# Shaping a minibinder against a Rid family hydrolase

The target is a Rid family hydrolase from Pseudomonadota.

Target sequence: MESDDISLQTECVLNKIKGILESSGYAIDDVIQSRLYLTEIEEWQQVARIHGHYFRDSRPAFTLLHVLPFPEKKMKVAIDIVAKKRQVAINE

Starting binder: GPDRELELRLRYFQADPDNPDGPLAPPRIEAESSDKAAALDVALRAARAVSDRVDESALDAIREAVERGEPVDLEVKPDGRLVPVVR

Predicted complex (target, then binder):
Amino acid sequence: MESDDISLQTECVLNKIKGILESSGYAIDDVIQSRLYLTEIEEWQQVARIHGHYFRDSRPAFTLLHVLPFPEKKMKVAIDIVAKKRQVAINE
Amino acid sequence: GPDRELELRLRYFQADPDNPDGPLAPPRIEAESSDKAAALDVALRAARAVSDRVDESALDAIREAVERGEPVDLEVKPDGRLVPVVR
Repeated sequence: MESDDISLQTECVLNKIKGILESSGYAIDDVIQSRLYLTEIEEWQQVARIHGHYFRDSRPAFTLLHVLPFPEKKMKVAIDIVAKKRQVAINE
Repeated sequence: GPDRELELRLRYFQADPDNPDGPLAPPRIEAESSDKAAALDVALRAARAVSDRVDESALDAIREAVERGEPVDLEVKPDGRLVPVVR
């Protein structure tokens, strides 16, 4: 069942990011930019499909990059995000 | 009153499906706003969401970084503690 290891890593990272965003007062729909770093470019379509499912409503600026191996060699994906929201000033 | 933008950046996040509670690479957290109190609140909440064992040194580093408008580099130790990256 580990034939889709990069897919499992992608889902796990996106779930962690979603949880961190929610705990920080953001929603996944607040994400305006995402960047995926892959060590196995041949898997890009599957990874992009998973990403598209999580961001189907927000559609952030999306970049996918092929990179050399990470220091922890079992890792196959890393993800950046930028989330932005408006904060109304309390005393205005 | 004018809206203020509150930006949270989470960089280089990784996760091991076999150890979902512990990121293996140092997360980088950056929060930016003209409202420094709001930026600090967001950064602290993000740090606590990364680990339930946030070291006092990491809290200090976050406070200083937000005050200067700078990102903070953190790492999760094998025991789960979130600490600042030593350079």

Every structure and outcome here is a computed prediction, and none has been tested in the lab.

## The binder's first strand and the loop after it

What does F13M do to binding? Nothing notable; predicted binding holds steady. The binder's F13 sits just past its first strand, resting against the target's helix residues I17 and I20 and making a backbone hydrogen bond with target I79. Methionine keeps that bond and the I17 contact but lets go of I20. A flexible hydrophobic chain seems an adequate substitute for the ring, and the starting design remains the incumbent, the best design so far.

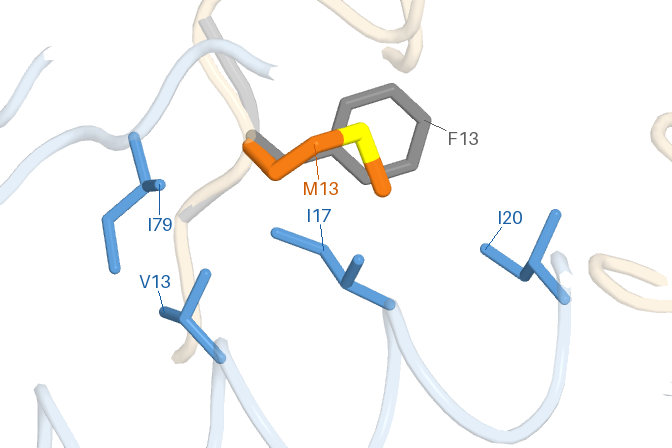
F13M, with the old side chain in gray, the new one in orange, and target residues V13, I17, I20 and I79 in blue. Only one of the repeated predictions is pictured each time, with dashes for its possible hydrogen bonds; the text follows the consensus of the predictions, so the two can differ.

Does L8S weaken binding? Yes, it is predicted to do so sharply. In the incumbent, L8 lies in the first strand, pairing its backbone with target A83 while its side chain leans on target Y26. With serine there, the binder cannot be placed reliably, so there are no new contacts to read. Serine can make the same backbone bonds as leucine, which points to the lost hydrophobic bulk as the likely cause.

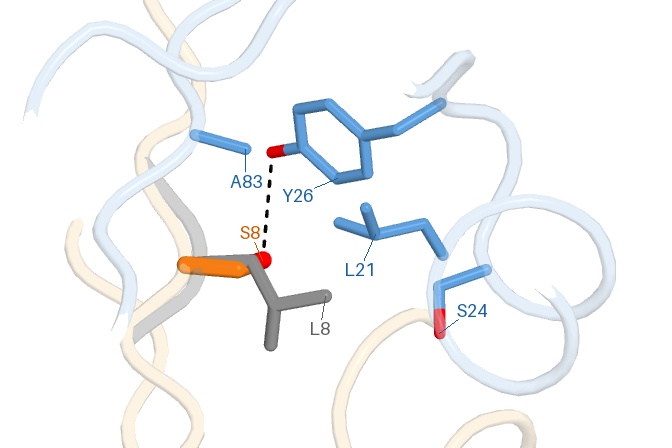
L8S beside the target's L21, S24, Y26 and A83.

## The binder's first helix

How would R45S change the binder's engagement with the target? It leaves modelled engagement about the same. The binder's R45 lies across target S23 and S24 and forms a hydrogen bond to the backbone of S23. The much shorter serine reaches only S24. The arginine's extra contacts appear to be worth little, perhaps because water can satisfy the same polar groups, and the incumbent stays.

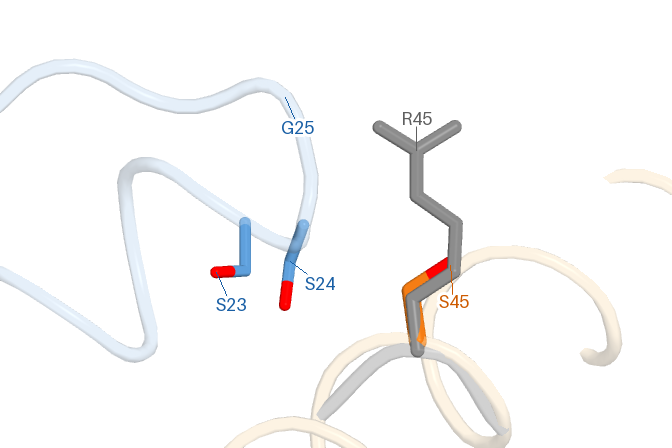
R45S with the target's S23, S24 and G25.

Could V42A give the binder a tighter hold on the target? No, the predicted hold is far looser. From the helix, V42 touches target Y26, the same ring that binder L8 meets from the strand. The alanine mutant yields no trustworthy bound structure. Removing the valine's branches may leave a gap beside the tyrosine or loosen the binder's own packing.

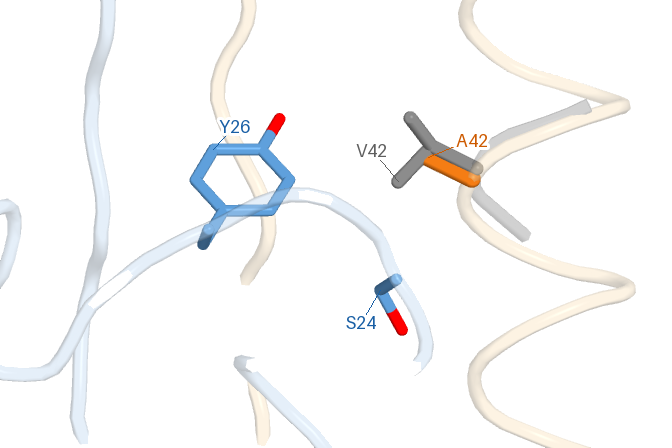
V42A near the target's S24 and Y26.

What's the binding outcome of A46L? A large predicted reduction. The binder's A46 comes so close to the target helix that its backbone forms a hydrogen bond with target S24. With leucine in its place, no dependable arrangement of the complex emerges. Small residues let helices approach each other closely, and the likely problem is that leucine has no room here.

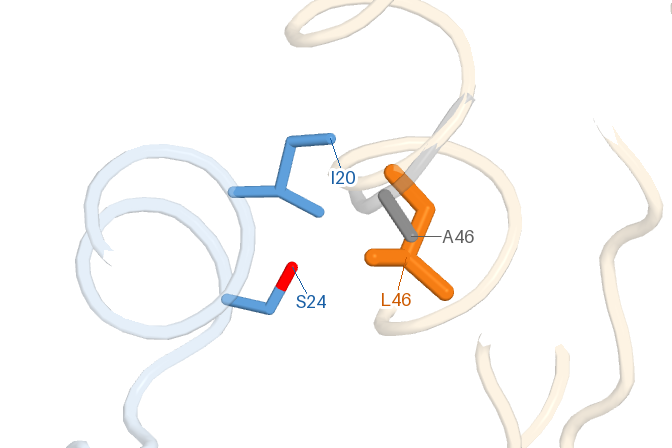
A46L opposite the target's I20 and S24.

## The loops flanking the first strand

What does P26Y do to binding? It strengthens predicted binding, and this mutant becomes the incumbent. Position 26 is in a binder loop, and neither the proline nor the tyrosine makes a lasting contact with the target. Elsewhere, binder Q14 picks up target F70, while binder R4, A15 and D16 lose their packing against target A89, V13 and M75, respectively. These contacts don't explain the gain, though replacing a rigid proline may let the loop settle differently.

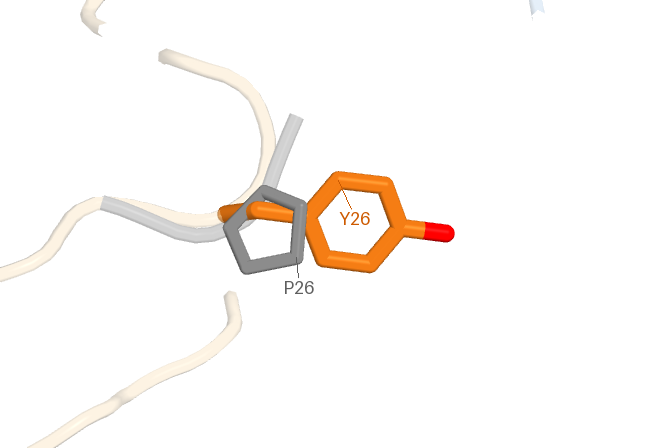
P26Y in the binder, with no target residue close enough to be drawn.

Does R4P weaken binding? No, computed binding looks unaffected. In the incumbent, R4 sits in the loop before the first strand and meets the target only through a backbone hydrogen bond with Q87. Proline preserves that bond: it has no amide hydrogen to donate, but its carbonyl can still accept one. The arginine side chain looks dispensable, though the edit brings no gain and is not kept.

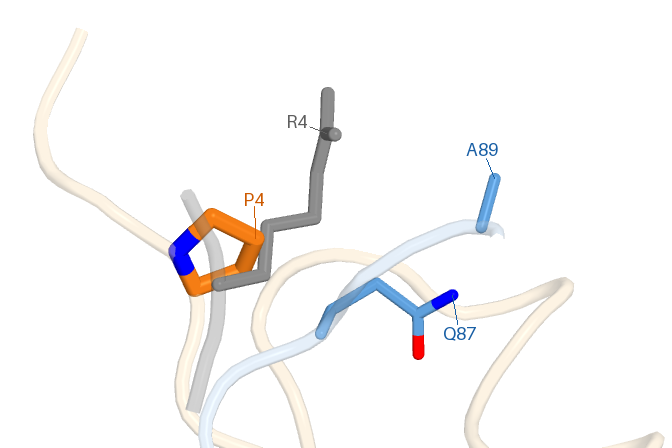
R4P alongside the target's Q87 and A89.

How would R4Q change engagement with the target? It is expected to leave engagement essentially unchanged. Glutamine retains the backbone bond to target Q87 and also nestles against that residue, while binder E7 gains packing and a salt bridge with target K84. These additions bring no clear benefit, so R4 stays. With arginine, proline and glutamine faring alike, this position seems to contribute mostly through its backbone.

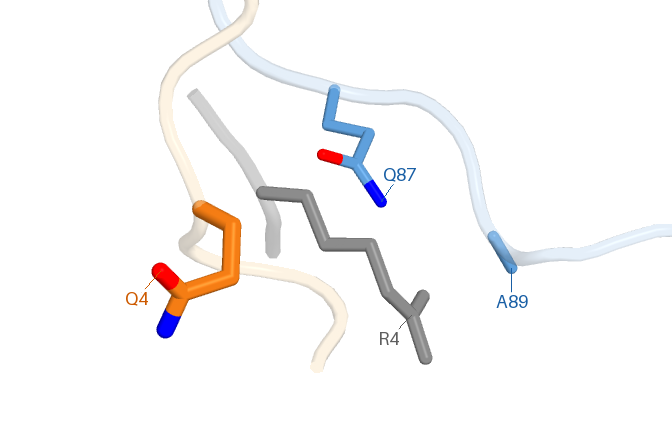
R4Q next to the target's Q87 and A89.

## Along the paired strands

Could Y12I give the binder a tighter hold? Yes, the modelled hold is tighter, and Y12I joins P26Y in the incumbent. Before the edit, Y12, at the end of the first strand, offers only hydrogen bonds from its backbone to target I79 and D80. Isoleucine gives up the D80 bond, keeps the one to I79, and settles against V13, I17 and I20 on the target helix.

Its neighbor moves too. Binder F13 leaves target I17 and I20, loses its backbone bond to I79, and takes up F70 and A78. Farther away, binder D3 gains a salt bridge with target R86. Isoleucine is well suited to strands and plausibly fits this aliphatic patch better than tyrosine, although the accompanying rearrangement may be part of the benefit.

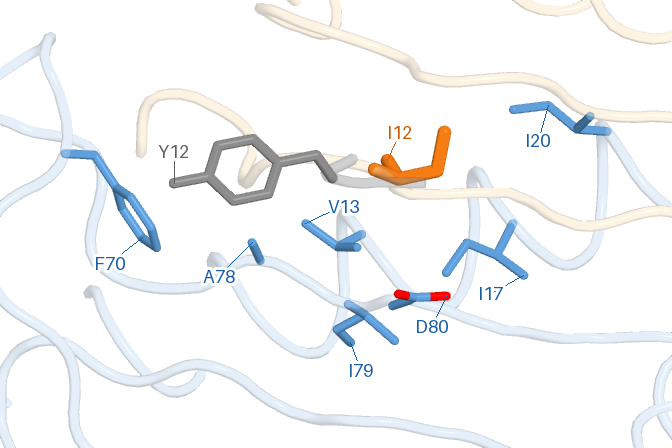
Y12I among the target's V13, I17, I20, F70, A78, I79 and D80.

What's the binding outcome of R9L? A predicted reduction. The binder's R9 lies mid-strand against target V82, whereas leucine contacts K84 and the binder shifts on the target. Binder R4 now pairs its backbone with target A89 instead of Q87, and binder L6 pairs with Q87. The bond from L6 to target Y26 disappears, as does the salt bridge from binder D3 to target R86. Leucine might seem a natural partner for valine, but arginine apparently helps keep the strands in register.

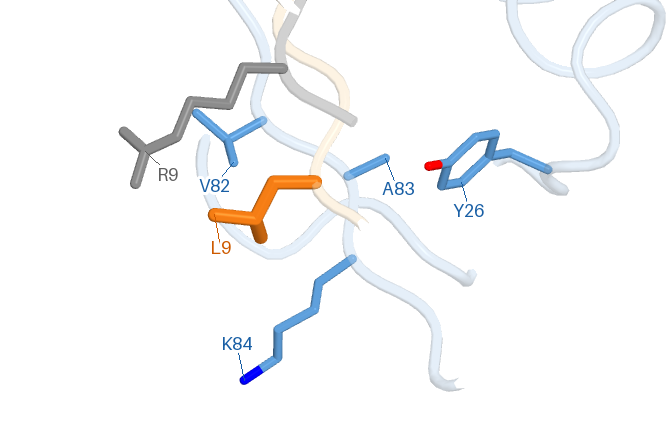
R9L with the target's Y26, V82, A83 and K84, showing the old binder laid onto the new pose.

## The rim of the interface

What does L24Y do to binding? Very little, according to the prediction. The binder's loop residue L24 rests on target K16, and tyrosine only grazes that lysine. Meanwhile one salt bridge replaces another, as binder E7 links to target K84 and binder D3 parts from target R86. Close packing at position 24 seems to matter little, and the incumbent keeps its leucine.

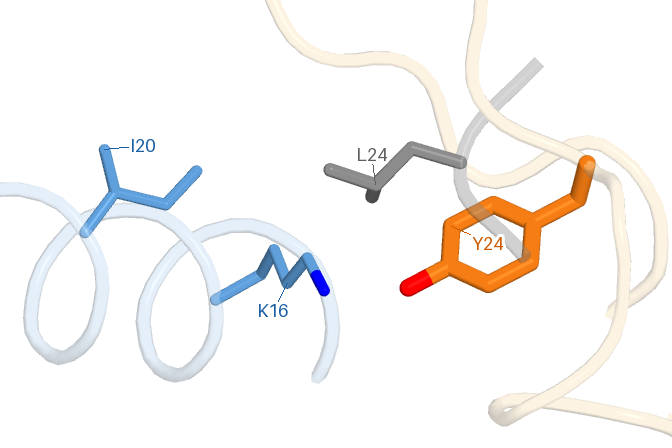
L24Y near the target's K16 and I20.

Does E5F weaken binding? No, predicted binding is about the same. At the start of the first strand, E5 forms a salt bridge with target K84. Phenylalanine gives up the charge pairing and lies against both K84 and R86, while binder D35 gains a hydrogen bond to target Q87. The long side chains of lysine and arginine offer a ring some surface, which may offset the lost bridge. The edit is not carried forward.

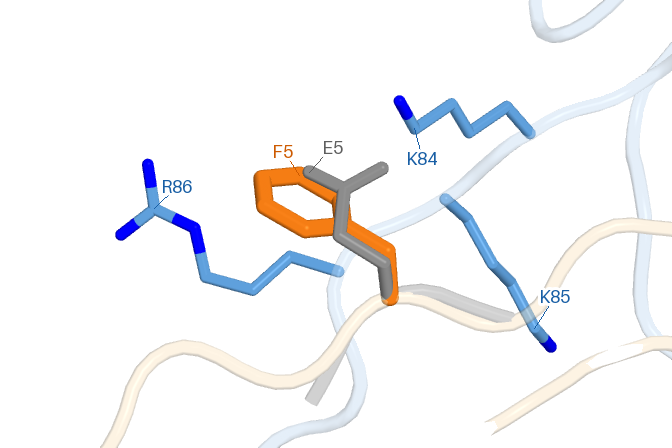
E5F beside the target's K84, K85 and R86.

## The hydrophobic patch around target F70

How would F13L change the binder's engagement? It leaves predicted engagement much as it is. Since Y12I, the binder's F13 has faced target F70, M75 and A78. Leucine makes only glancing contact with target V77, A78 and I79, while binder Q14 moves in against F70. That neighbor may compensate for the smaller side chain, and the incumbent stands.

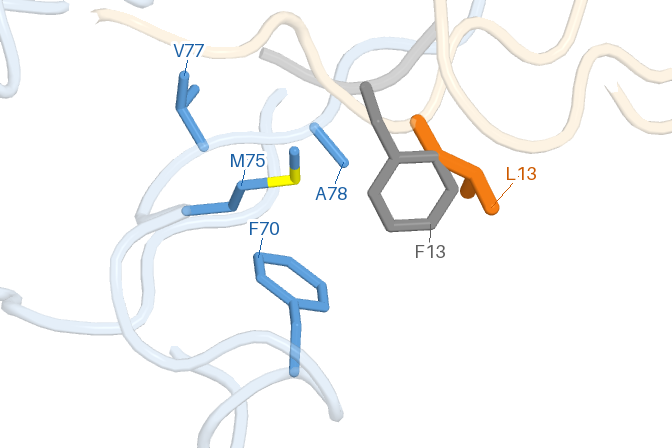
F13L with the target's F70, M75, V77 and A78.

Could F13M, made on the current incumbent, tighten the hold? Yes, the computed hold is tighter, and the edit is kept. Methionine touches the same target residues as phenylalanine, F70, M75 and A78, and binder E7 gains a salt bridge with target K84. The local contacts alone don't explain the improvement, but a long, flexible chain may fit this patch better than a rigid ring or a shorter leucine. The same edit is neutral in the starting design, where position 13 faces the target helix, so its value appears to depend on its surroundings.

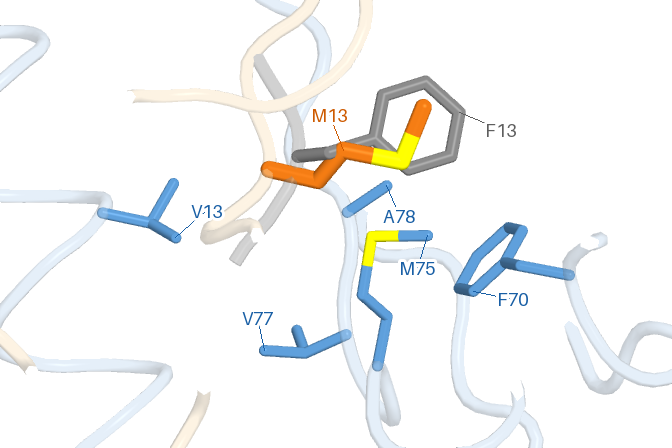
F13M among the target's V13, F70, M75, V77 and A78.

## The middle of the first strand

What's the binding outcome of L10M? A reduction in modelled binding. The binder's L10 fits against target I20, L21 and I81 and pairs its backbone with I81. Methionine keeps all of this and also reaches target I17, so no lost contact accounts for the result. The branched leucine may fill the space more snugly, with less flexibility to give up on binding. L10 stays.

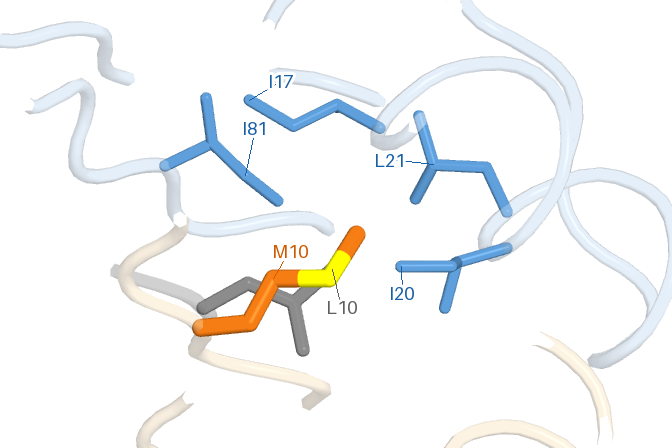
L10M with the target's I17, I20, L21 and I81.

What does L8A do to binding? It greatly weakens predicted binding, and the incumbent is unchanged. Like leucine, alanine touches target Y26 and pairs with the backbone of A83. Elsewhere, binder E7 loses its salt bridge to target K84 and binder Q14 loses touch with target C12. Since nonpolar alanine and polar serine both fare badly here, the shared problem is probably size: a methyl group can reach the tyrosine without filling the space beside it.

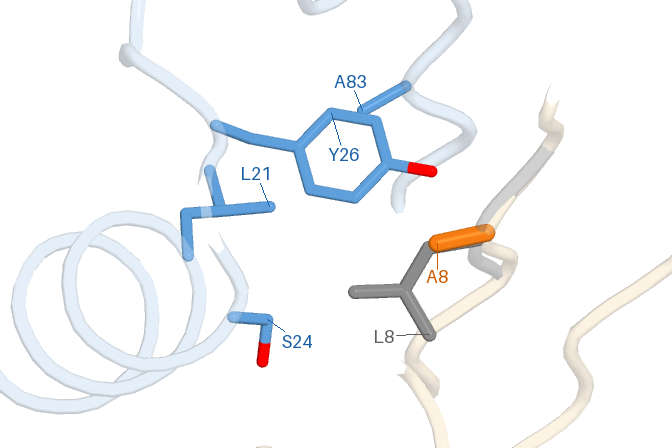
L8A beside the target's L21, S24, Y26 and A83.

## The whole interface

The best design carries P26Y, Y12I and F13M. It is predicted to bind far better than the starting design, and its interface is modelled with confidence.

Final binder: GPDRELELRLRIMQADPDNPDGPLAYPRIEAESSDKAAALDVALRAARAVSDRVDESALDAIREAVERGEPVDLEVKPDGRLVPVVR

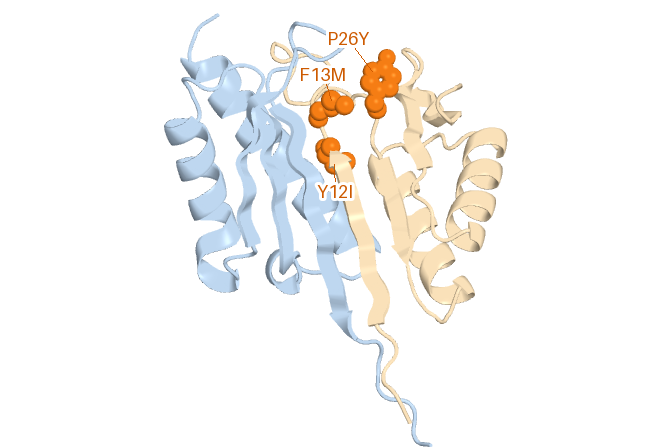
The final complex, with the target in pale blue, the binder in pale orange, and the side chains changed by P26Y, Y12I and F13M as orange spheres.

The predictions favor a binder that lays a strand along the target's I79 to K85, with backbone bonds from binder positions 6, 8, 10 and 12, and covers the adjoining hydrophobic surface with well-fitted side chains. Target Y26 is best served by leucine at binder position 8 and valine at 42. Along the target helix, the preference is for branched aliphatic residues, leucine at 10 and isoleucine at 12, with a small alanine at 46 where the helices meet.

With I12 in place, methionine is favored at binder position 13, facing target F70, M75 and A78. Arginine is preferred to leucine at 9, and tyrosine to proline at 26, apparently for an indirect reason. Binder positions 4, 5, 24 and 45 tolerate the substitutions tried, and extra contacts at the rim do not by themselves improve predicted binding.

The edits the predictions argue against are shrinking the binder's L8 or V42, putting a bulky residue at 46, trading L10 for the more flexible methionine, and replacing R9 in a way that lets the strand slip.